Antibody variants against a CSD domain-containing protein

The target was a CSD domain-containing protein from Legionellales: MSIKSIIQRLKDLFCKTSRMSGIIKFFDRKKRFGFIVSGNNEYFFHAAATDPRDFKALQDGQAVTFTITKGKKGPQADKIEIVR

The starting antibody Fv, numbered sequentially along each chain, with H: and L: distinguishing its heavy and light residues from the target's, was: VH: EVQLVESGGGLVQPGGSLRLSCAASGFIFRYHGMNWVRQAPGKGLEWVGEIGPVTPIQTTHYAESVKGRFTISRDDSKNSLYLQMNSLKTEDTAVYYCAREDLHFNDTGEPSSDLDPWGQGTTVTVSS VL: DIVMTQTPLSLSVTPGQPASISCKSSQSLLDSDGYNYLNWVLQKPGQSPQRLIYEASKRASGVPDRFSGSGSGTDFTLKISRVEAEDVGVYYCMQNLEPITFGQGTKLEIK

Computed backbone of the complex, before any changes:
Amino acid sequence: MSIKSIIQRLKDLFCKTSRMSGIIKFFDRKKRFGFIVSGNNEYFFHAAATDPRDFKALQDGQAVTFTITKGKKGPQADKIEIVR
Amino acid sequence: EVQLVESGGGLVQPGGSLRLSCAASGFIFRYHGMNWVRQAPGKGLEWVGEIGPVTPIQTTHYAESVKGRFTISRDDSKNSLYLQMNSLKTEDTAVYYCAREDLHFNDTGEPSSDLDPWGQGTTVTVSS
Amino acid sequence: DIVMTQTPLSLSVTPGQPASISCKSSQSLLDSDGYNYLNWVLQKPGQSPQRLIYEASKRASGVPDRFSGSGSGTDFTLKISRVEAEDVGVYYCMQNLEPITFGQGTKLEIK
């Protein structure tokens, strides 16, 4: 990975208060976690970052909007909303 | 059924190289961190290193004893984990296990982890 | 590196009697998220390791309730209330707060 590529990834991680769009690529219903694809990246999320009333809509292929926050294992999706 | 199967062990002279493989099945491999752990004959368990799952930045970490000599990689399209071992020493003689990072979550979504499952192991012998 | 110290290193127990294994870490394993990053792993004779306890006190699926983990911070204990023949093997404590390290192992044998 080039130094320029690393710097760009760090910039992307630090500027994550704006809402992004993505598609749920994977969701484990038992453990209530998954991944959202946005651009060339995948972001971890847990269902705790969604409205509980939206739980049934959390599935592969669901369009969402979200923000990025710092999690224990790196950047993750937060404030996740279903796109209707 | 979740399974991990290591292969590629064998007899190698000091200074040689060897590549281990770990074939995964029964789960979506790309979303799990993976680890290598080794056990020298008659000794305890020693962590070798880890490689993270699909993330914006994929990470690897290594035990100091192998840093610079061992490289962990993965091919998510083949559900496979690899350990490239270079500049092998007699103290690298061990059974090598791969193990999957398994995540647990509290009510607020904060993660913890353990290792499950473990593979059956593959034996590496570094000897003149 | 976080150093994990187990005592005893070897334990011989009459069937049906309790067993207790201590694990101490060189620094606290209790993080601000409320988790203790302490696991117990069992390696039965001739087998690969298997998980036993995670988060200091939670039994993995399929683990009998005679196994219990306790402790917090730097001092942890694994107890077997009534040892059975199938419990023989080597027990390791393992931390994953930082890059993983293991205790030396405690070999459990039947008298």
């Amino acid at each position: 990975m080039s130094i320029k590529s690393i710097i760009q990834r760090l910039k992307d991680l630090f500027c994550k208060t704006s809402r992004m769009s993505g598609i749920i690529k994977f969701f484990d219903r038992k453990k209530r976690f998954g991944f959202i694809v946005s651009g060339n990246n995948e972001y971890f999320f847990h269902a705790a970052a969604t409205d509980p009333r939206d739980f049934k809509a959390l599935q592969d292929g669901q369009a969402v909007t979200f923000t990025i926050t710092k999690g224990k294992k790196g950047p993750q999706a937060d404030k996740i909303e279903i796109v209707r | 059924e979740v399974q991990l199967v290591e292969s590629g062990g064998g007899l190698v002279q000091p200074g040689g190289s060897l590549r281990l493989s770990c074939a995964a099945s029964g789960f979506i491999f790309r979303y799990h961190g993976m680890n290598w752990v080794r056990q020298a004959p008659g000794k305890g368990l020693e962590w070798v290193g880890e490689i993270g799952p699909v993330t914006p930045i994929q990470t690897t970490h290594y035990a100091e004893s192998v840093k610079g000599r061992f490289t962990i990689s993965r091919d998510d399209s083949k559900n496979s984990l690899y350990l490239q071992m270079n500049s092998l020493k007699t103290e690298d003689t061990a059974v090598y296990y791969c193990a999957r990072e398994d995540l647990h979550f509290n009510d607020t979504g904060e993660p913890s982890s353990d290792l499950d499952p473990w593979g059956q192991g593959t034996t590496v012998t570094v000897s003149s | 590196d976080i150093v994990m110290t187990q005592t005893p290193l070897s334990l011989s127990v009459t069937p049906g009697q309790p067993a207790s294994i201590s694990c101490k870490s060189s620094q606290s394993l209790l993080d601000s998220d409320g988790y203790n990053y302490l696991n117990w792993v069992l390696q039965k004779p001739g087998q690969s390791p298997q998980r036993l306890i995670y988060e200091a006190s939670k039994r993995a699926s399929g683990v009998p309730d005679r196994f219990s983990g306790s402790g917090s911070g730097t001092d942890f204990t694994l107890k077997i209330s009534r040892v059975e023949a199938e419990d023989v093997g080597v027990y390791y404590c393992m931390q994953n707060l930082e890059p993983i390290t293991f205790g030396q192992g405690t070999k459990l044998e039947i008298k």

Every structure and binding outcome here was a computed prediction, not a measurement.

The first variant, H:Y31Q/H:N106S/H:T108K/L:D33Y, ranked far lower than the start. In CDR-H1, H:Y31 had rested against the target's F26 and F35 and hydrogen-bonded to E42, while L:D33 in CDR-L1 had formed a salt bridge with K72. Losing the ring or the charge could have hurt, but the variant could not be placed reliably on the target, so its new contacts were unknown.

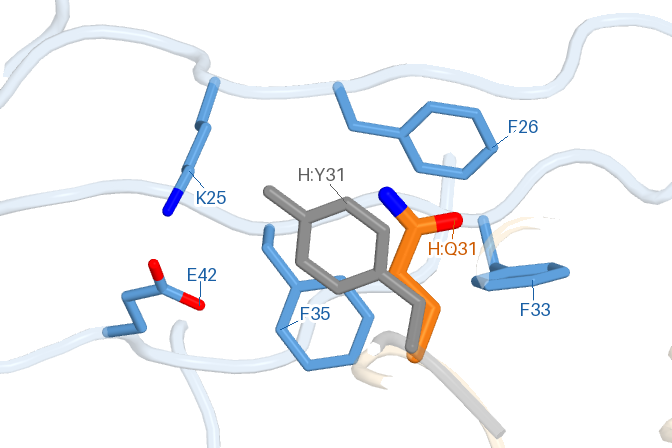
H:Y31Q is shown near target F26, F35 and E42, with the old side chain gray, the new one orange and target residues blue. Only one of the repeated predictions is pictured each time, with dashes for its possible hydrogen bonds; only those that persist from model to model count as bonds in the text.

With H:P111Y, in CDR-H3, computed binding went up sharply. Proline had simply leaned on the target's K72; tyrosine lay against both K72 and K73 and made a backbone hydrogen bond with K72. A broad ring suits the long hydrocarbon stems of lysines, which probably helped. Elsewhere, H:V54 reached F35 and H:I57 reached P75, although L:D31 lost its salt bridge to K72. This variant became the incumbent.

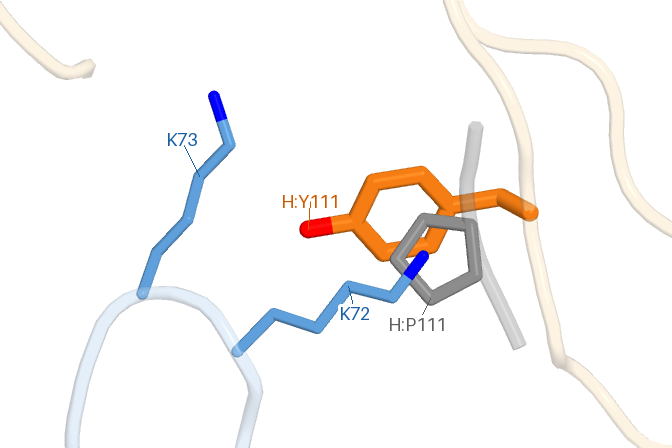
H:P111Y is shown beside target K72 and K73.

H:T55Y/H:E101Y/H:N106T/L:Y37Q ranked far below that incumbent. H:E101 in CDR-H3 had paired with the charge of target K73, and L:Y37 in CDR-L1 had hydrogen-bonded to K72. Replacing these lysine partners may have been costly, though no dependable model of the complex emerged.

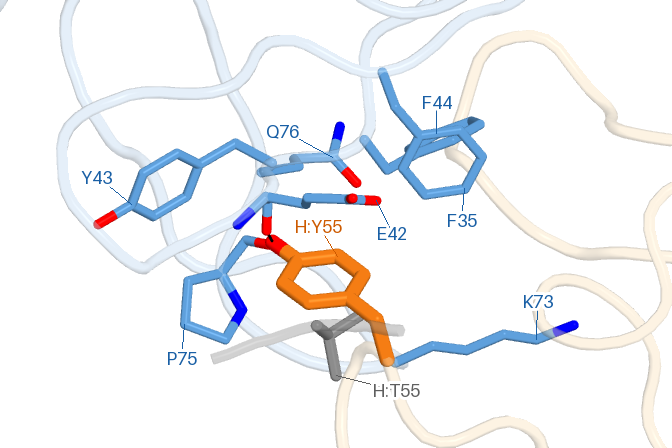
H:T55Y appears among target F35, E42, F44 and K73.

Computed binding also fell steeply with H:Y31K/H:D102Q/H:F105S/H:Y111E. The edits removed an acid paired with target K31, along with three rings, including H:F105, which had nestled among K31, F33, F44 and H46. The new arrangement was uncertain, but the loss of so much aromatic surface was a plausible cause.

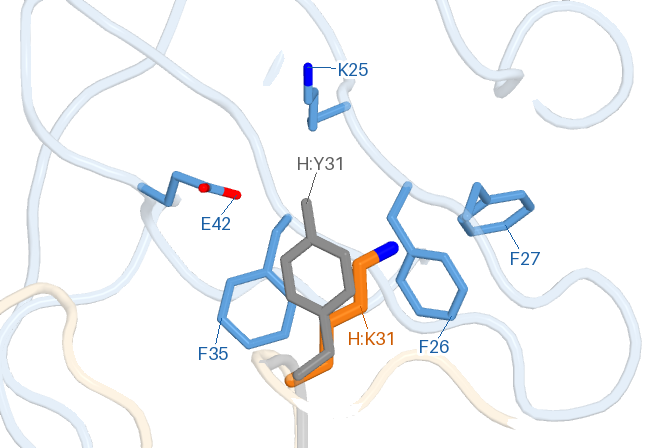
H:Y31K is overlaid on the earlier pose near target F26, F35 and E42.

Next came H:Y31F/H:P53D/H:V54K/H:P56G, which ranked far lower. In CDR-H2, H:P53 and H:V54 had covered target F35, and H:P56 had met N41 and Y43. Charges beside a phenylalanine, and a loop loosened by losing its prolines, could both have been unfavorable. There was no trustworthy structure to check this against.

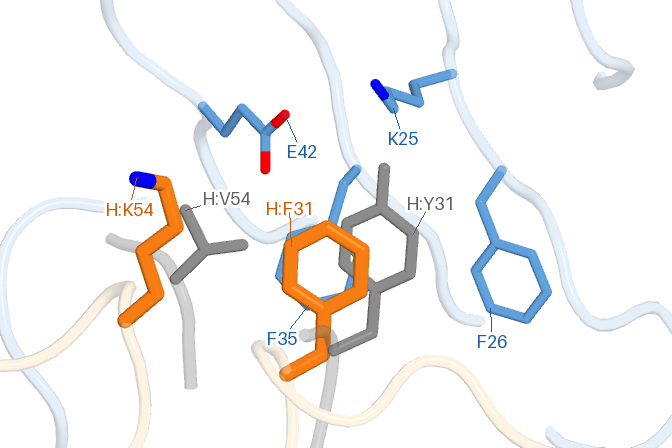
H:Y31F/H:V54K is drawn with target K25, F26, F35 and E42.

H:V54A/H:P56Q/H:N106D/H:S112G likewise sent computed binding far down. Alanine offered less surface than valine had presented to target F35 and E42, and glutamine replaced the rigid proline beside N41 and Y43. With the complex unresolved, no one edit could be blamed.

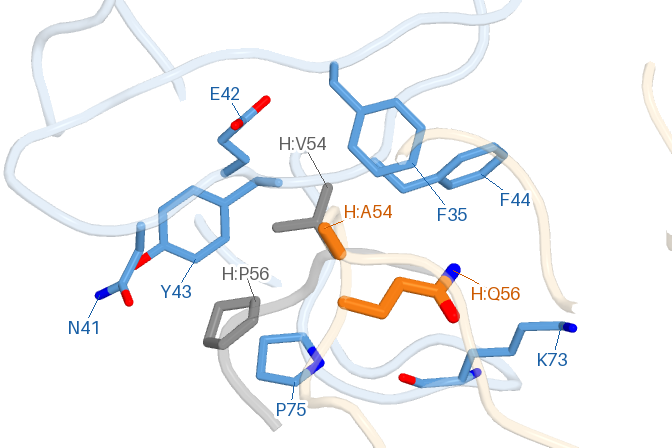
H:V54A/H:P56Q is overlaid on the earlier pose near target F35, N41, E42 and Y43.

The single CDR-H3 edit H:D102E left the ranking essentially unchanged. The longer acid kept the salt bridge to target K31, suggesting that either length could reach this flexible lysine. Packing between H:Y31 and E42, and between H:I57 and P75, lapsed without evident cost. The incumbent stayed.

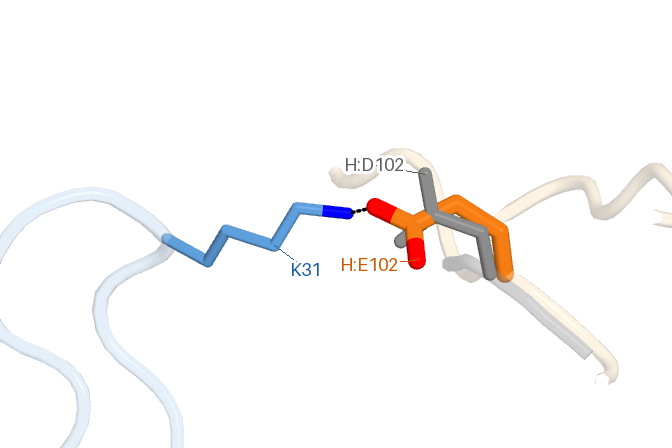
H:D102E is shown next to target K31.

For H:P56Y/H:F105V/H:Y111W/L:D33Q, computed binding dropped a long way. Valine was probably too small to replace H:F105 against target F33, F44 and H46, and tryptophan may have fitted differently along K72 and K73. Both ideas remained guesses, since the variant found no convincing placement.

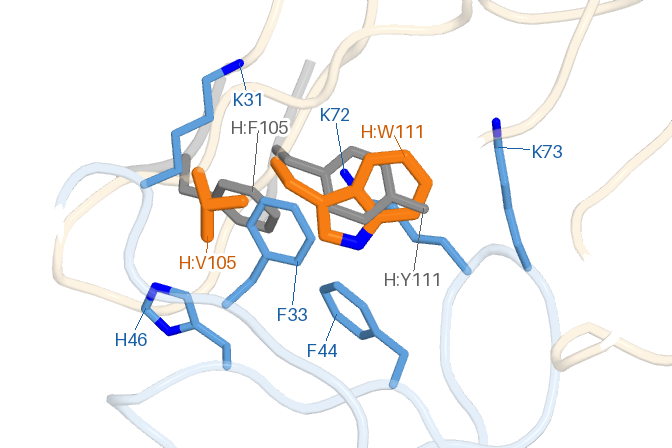
H:F105V/H:Y111W appears with target F33, F44, H46, K72 and K73.

H:T55F/H:L103E/H:N106L/H:G109S ranked much lower too. H:L103 had made a backbone hydrogen bond with target K31. H:T55 had only brushed F35, E42 and K73, and the other two had skimmed H46. Enlarging these marginal residues might have crowded the interface, but the resulting geometry was unclear.

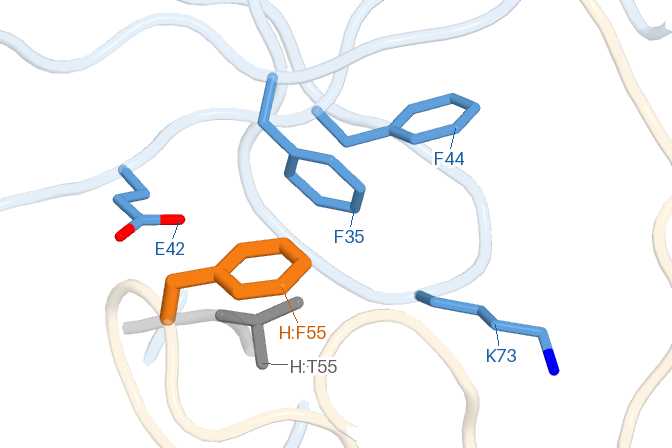
H:T55F is drawn among target F35, E42, F44 and K73.

A large fall in computed binding followed H:Y31M/H:V54Y/H:P56L/H:E101D. Methionine lacked the hydroxyl that H:Y31 could offer target E42, tyrosine added bulk beside F35, and aspartate shortened the acid that had reached K73. Any of these might have mattered, and no reliable complex was available to separate them.

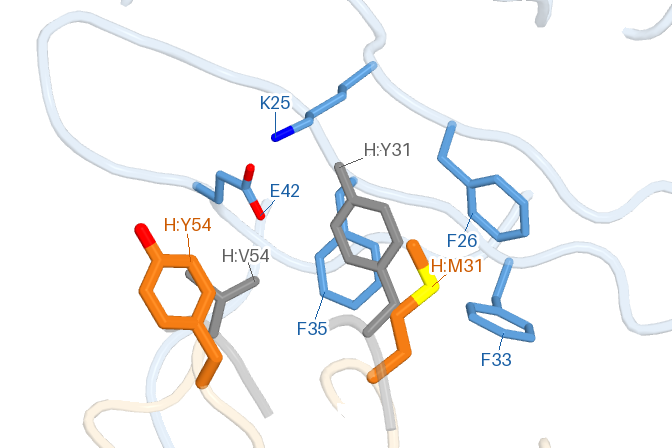
H:Y31M/H:V54Y is shown near target F26, F35 and E42.

H:T55V/H:I57S/H:L103F/L:Y37D ranked far beneath the incumbent. Serine gave up the hydrophobic bulk that H:I57 had set against target P75. Aspartate in place of L:Y37 complemented K72 in charge, but was perhaps too short to reach it. Again, the new contacts could not be established.

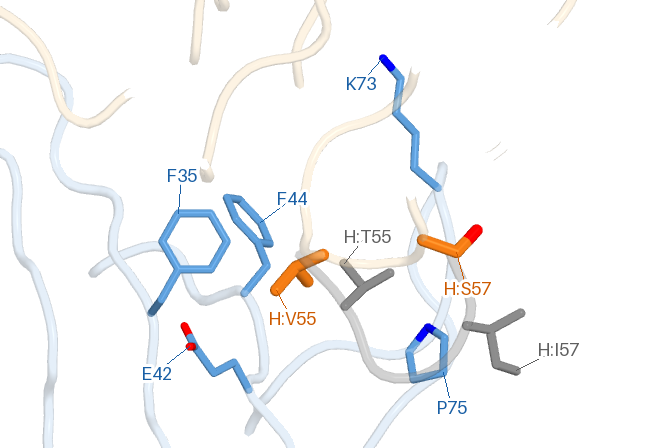
H:T55V/H:I57S appears beside target F35, E42, K73 and P75.

With H:T55F/H:F105W/H:N106L/L:Y37R, computed binding went down heavily. Tryptophan may have overfilled the site among target F33, F44 and H46, and arginine put a positive charge where tyrosine had hydrogen-bonded to K72. The model was too uncertain to confirm either crowding or repulsion.

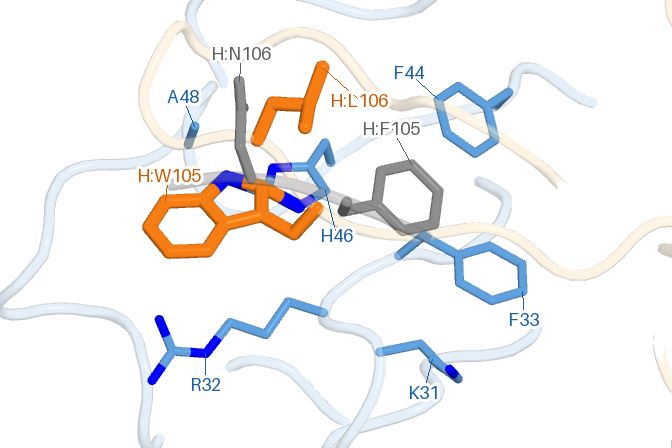
H:F105W/H:N106L is drawn with target K31, F33, F44 and H46.

H:Y111A, on its own, ranked lower. Alanine kept neither the packing along target K72 and K73 nor the backbone hydrogen bond, and H:P53 slipped off F35. L:D31 regained its salt bridge to K72, which apparently did not make up for the ring.

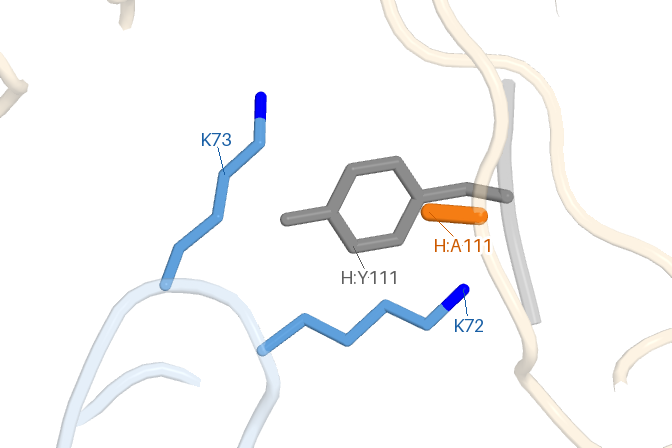
H:Y111A is shown beside target K72 and K73.

Another lone edit, H:Y31N, drove computed binding far down. Asparagine still touched target F26 and F35, but lost both the hydrogen bond and the packing with E42. Farther off, H:I57 left P75 and H:Y111 left K73, while H:R30 settled against K25. Touching the aromatic patch was seemingly not enough without tyrosine's size and reach.

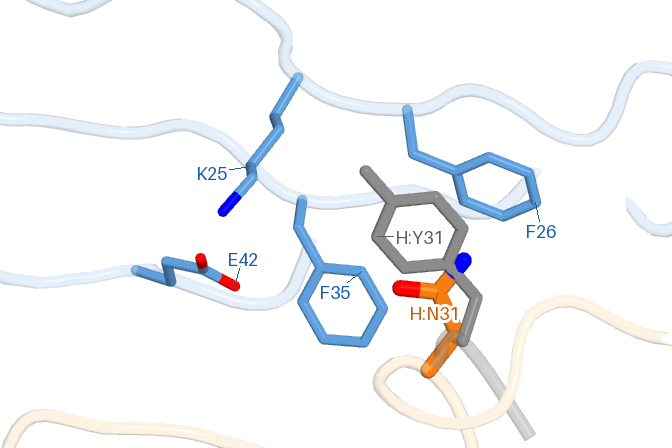
H:Y31N appears with target K25, F26, F35 and E42.

H:V54G/H:L103P/H:Y111P/L:Y37D ranked far lower. H:P103 preserved the backbone hydrogen bond with target K31 and even added contact with F33. However, H:G54, H:P111 and L:D37 all lacked steady contacts, and their losses at F35, E42, K72 and K73 probably outweighed that gain.

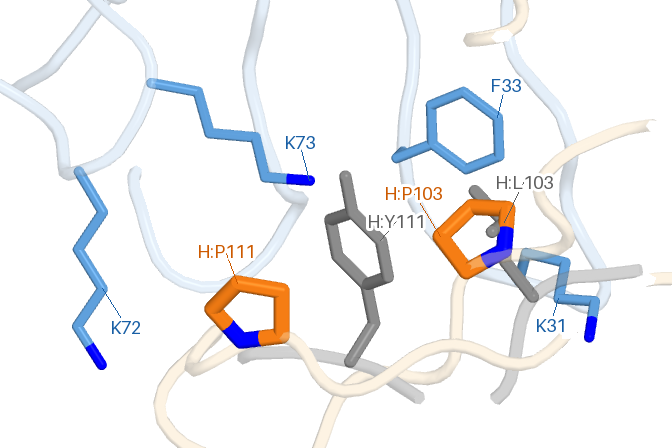
H:L103P/H:Y111P is drawn near target K31, F33, K72 and K73.

H:F29V/H:V54I/H:D102E/H:S112T ranked far higher and became the incumbent. H:I54 met target F35 and E42 as valine had, with an extra carbon that may have improved the fit. H:E102 lay along K31 while keeping the salt bridge, and H:P53 gained contact with K73. Heavy positions 29 and 112 had no stable target contact before or after, though they could have influenced loop shape. H:D102E alone had been neutral, so the gain could be credited only to the combination.

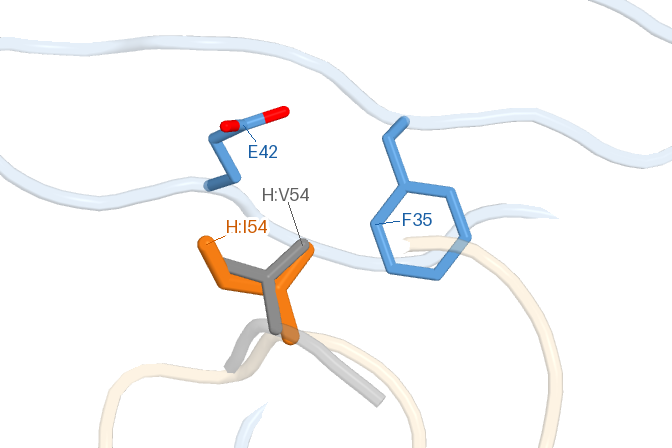
H:V54I is shown against target F35 and E42.

From there, H:I54G/H:T55V/H:I57T/H:Y111A took computed binding steeply down. H:V55 gained packing and backbone hydrogen bonding with target E42, and L:D31 and L:D33 formed salt bridges with K72. Yet H:G54 lost F35 and merely grazed E42, H:A111 let go of K72 and K73, and H:P53 and H:P56 parted from K73 and Y43, respectively. The new polar contacts apparently could not replace that packing.

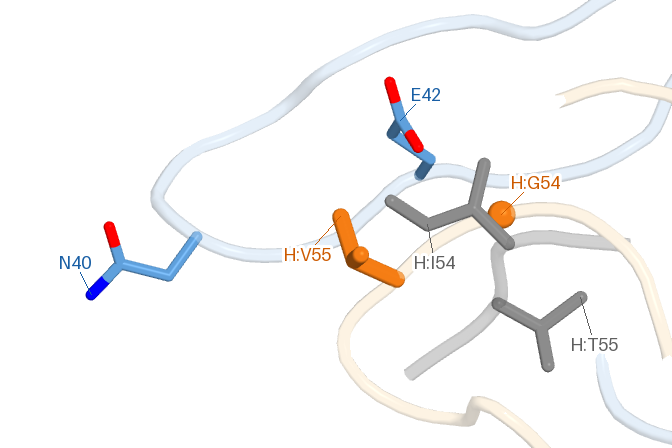
H:I54G/H:T55V appears near target N40 and E42, with the old binder overlaid on the new pose.

H:E102Y ranked about level with the incumbent and was not kept. Tyrosine gave up the salt bridge to target K31 but still lay against it, suggesting that a ring along the lysine could serve about as well as an opposing charge.

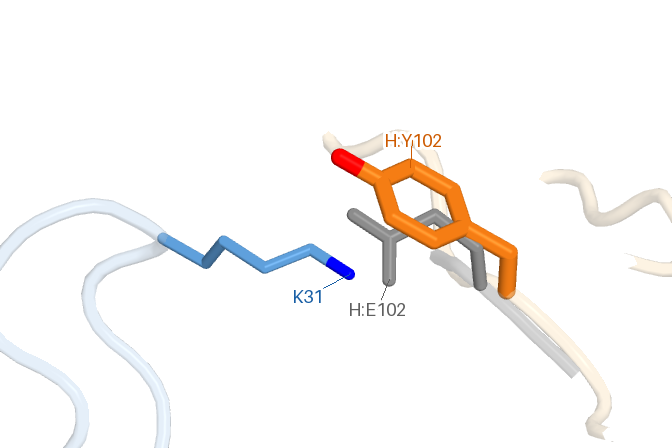
H:E102Y is drawn beside target K31.

The best design overall therefore carried H:F29V/H:V54I/H:D102E/H:P111Y/H:S112T. It ranked far higher than the start, and its interface was modeled with confidence.

Its sequence was: VH: EVQLVESGGGLVQPGGSLRLSCAASGFIVRYHGMNWVRQAPGKGLEWVGEIGPITPIQTTHYAESVKGRFTISRDDSKNSLYLQMNSLKTEDTAVYYCAREELHFNDTGEYTSDLDPWGQGTTVTVSS VL: DIVMTQTPLSLSVTPGQPASISCKSSQSLLDSDGYNYLNWVLQKPGQSPQRLIYEASKRASGVPDRFSGSGSGTDFTLKISRVEAEDVGVYYCMQNLEPITFGQGTKLEIK

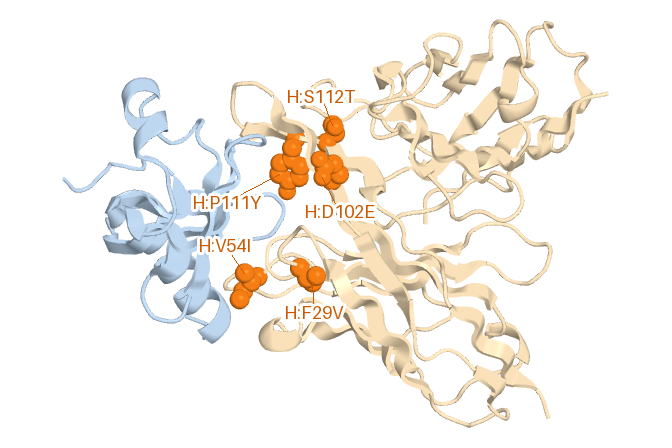
The whole final complex is shown with the target pale blue, the binder pale orange and side chains that differ from the start as orange spheres.

So what did this target want? The predictions most clearly favored two tyrosines: H:Y31, spanning target F26 and F35 while hydrogen-bonding to E42, and H:Y111, lying along K72 and K73. Facing K31, heavy position 102 accepted aspartate, glutamate or tyrosine.

The favored design also held a branched hydrophobic residue, H:I54, against F35, flanked by H:P53 and H:P56, and an aromatic H:F105 among F33, F44 and H46. H:E101 and L:Y37 supplied polar partners for K73 and K72. These positions were changed only in combinations, so their individual needs were less certain, and H:I28 against F26 and H:R30 paired with E42 were never varied.

The predictions argued against shrinking H:Y31 or H:Y111, against trading close packing for extra salt bridges, and against changing the character of several contact residues at once.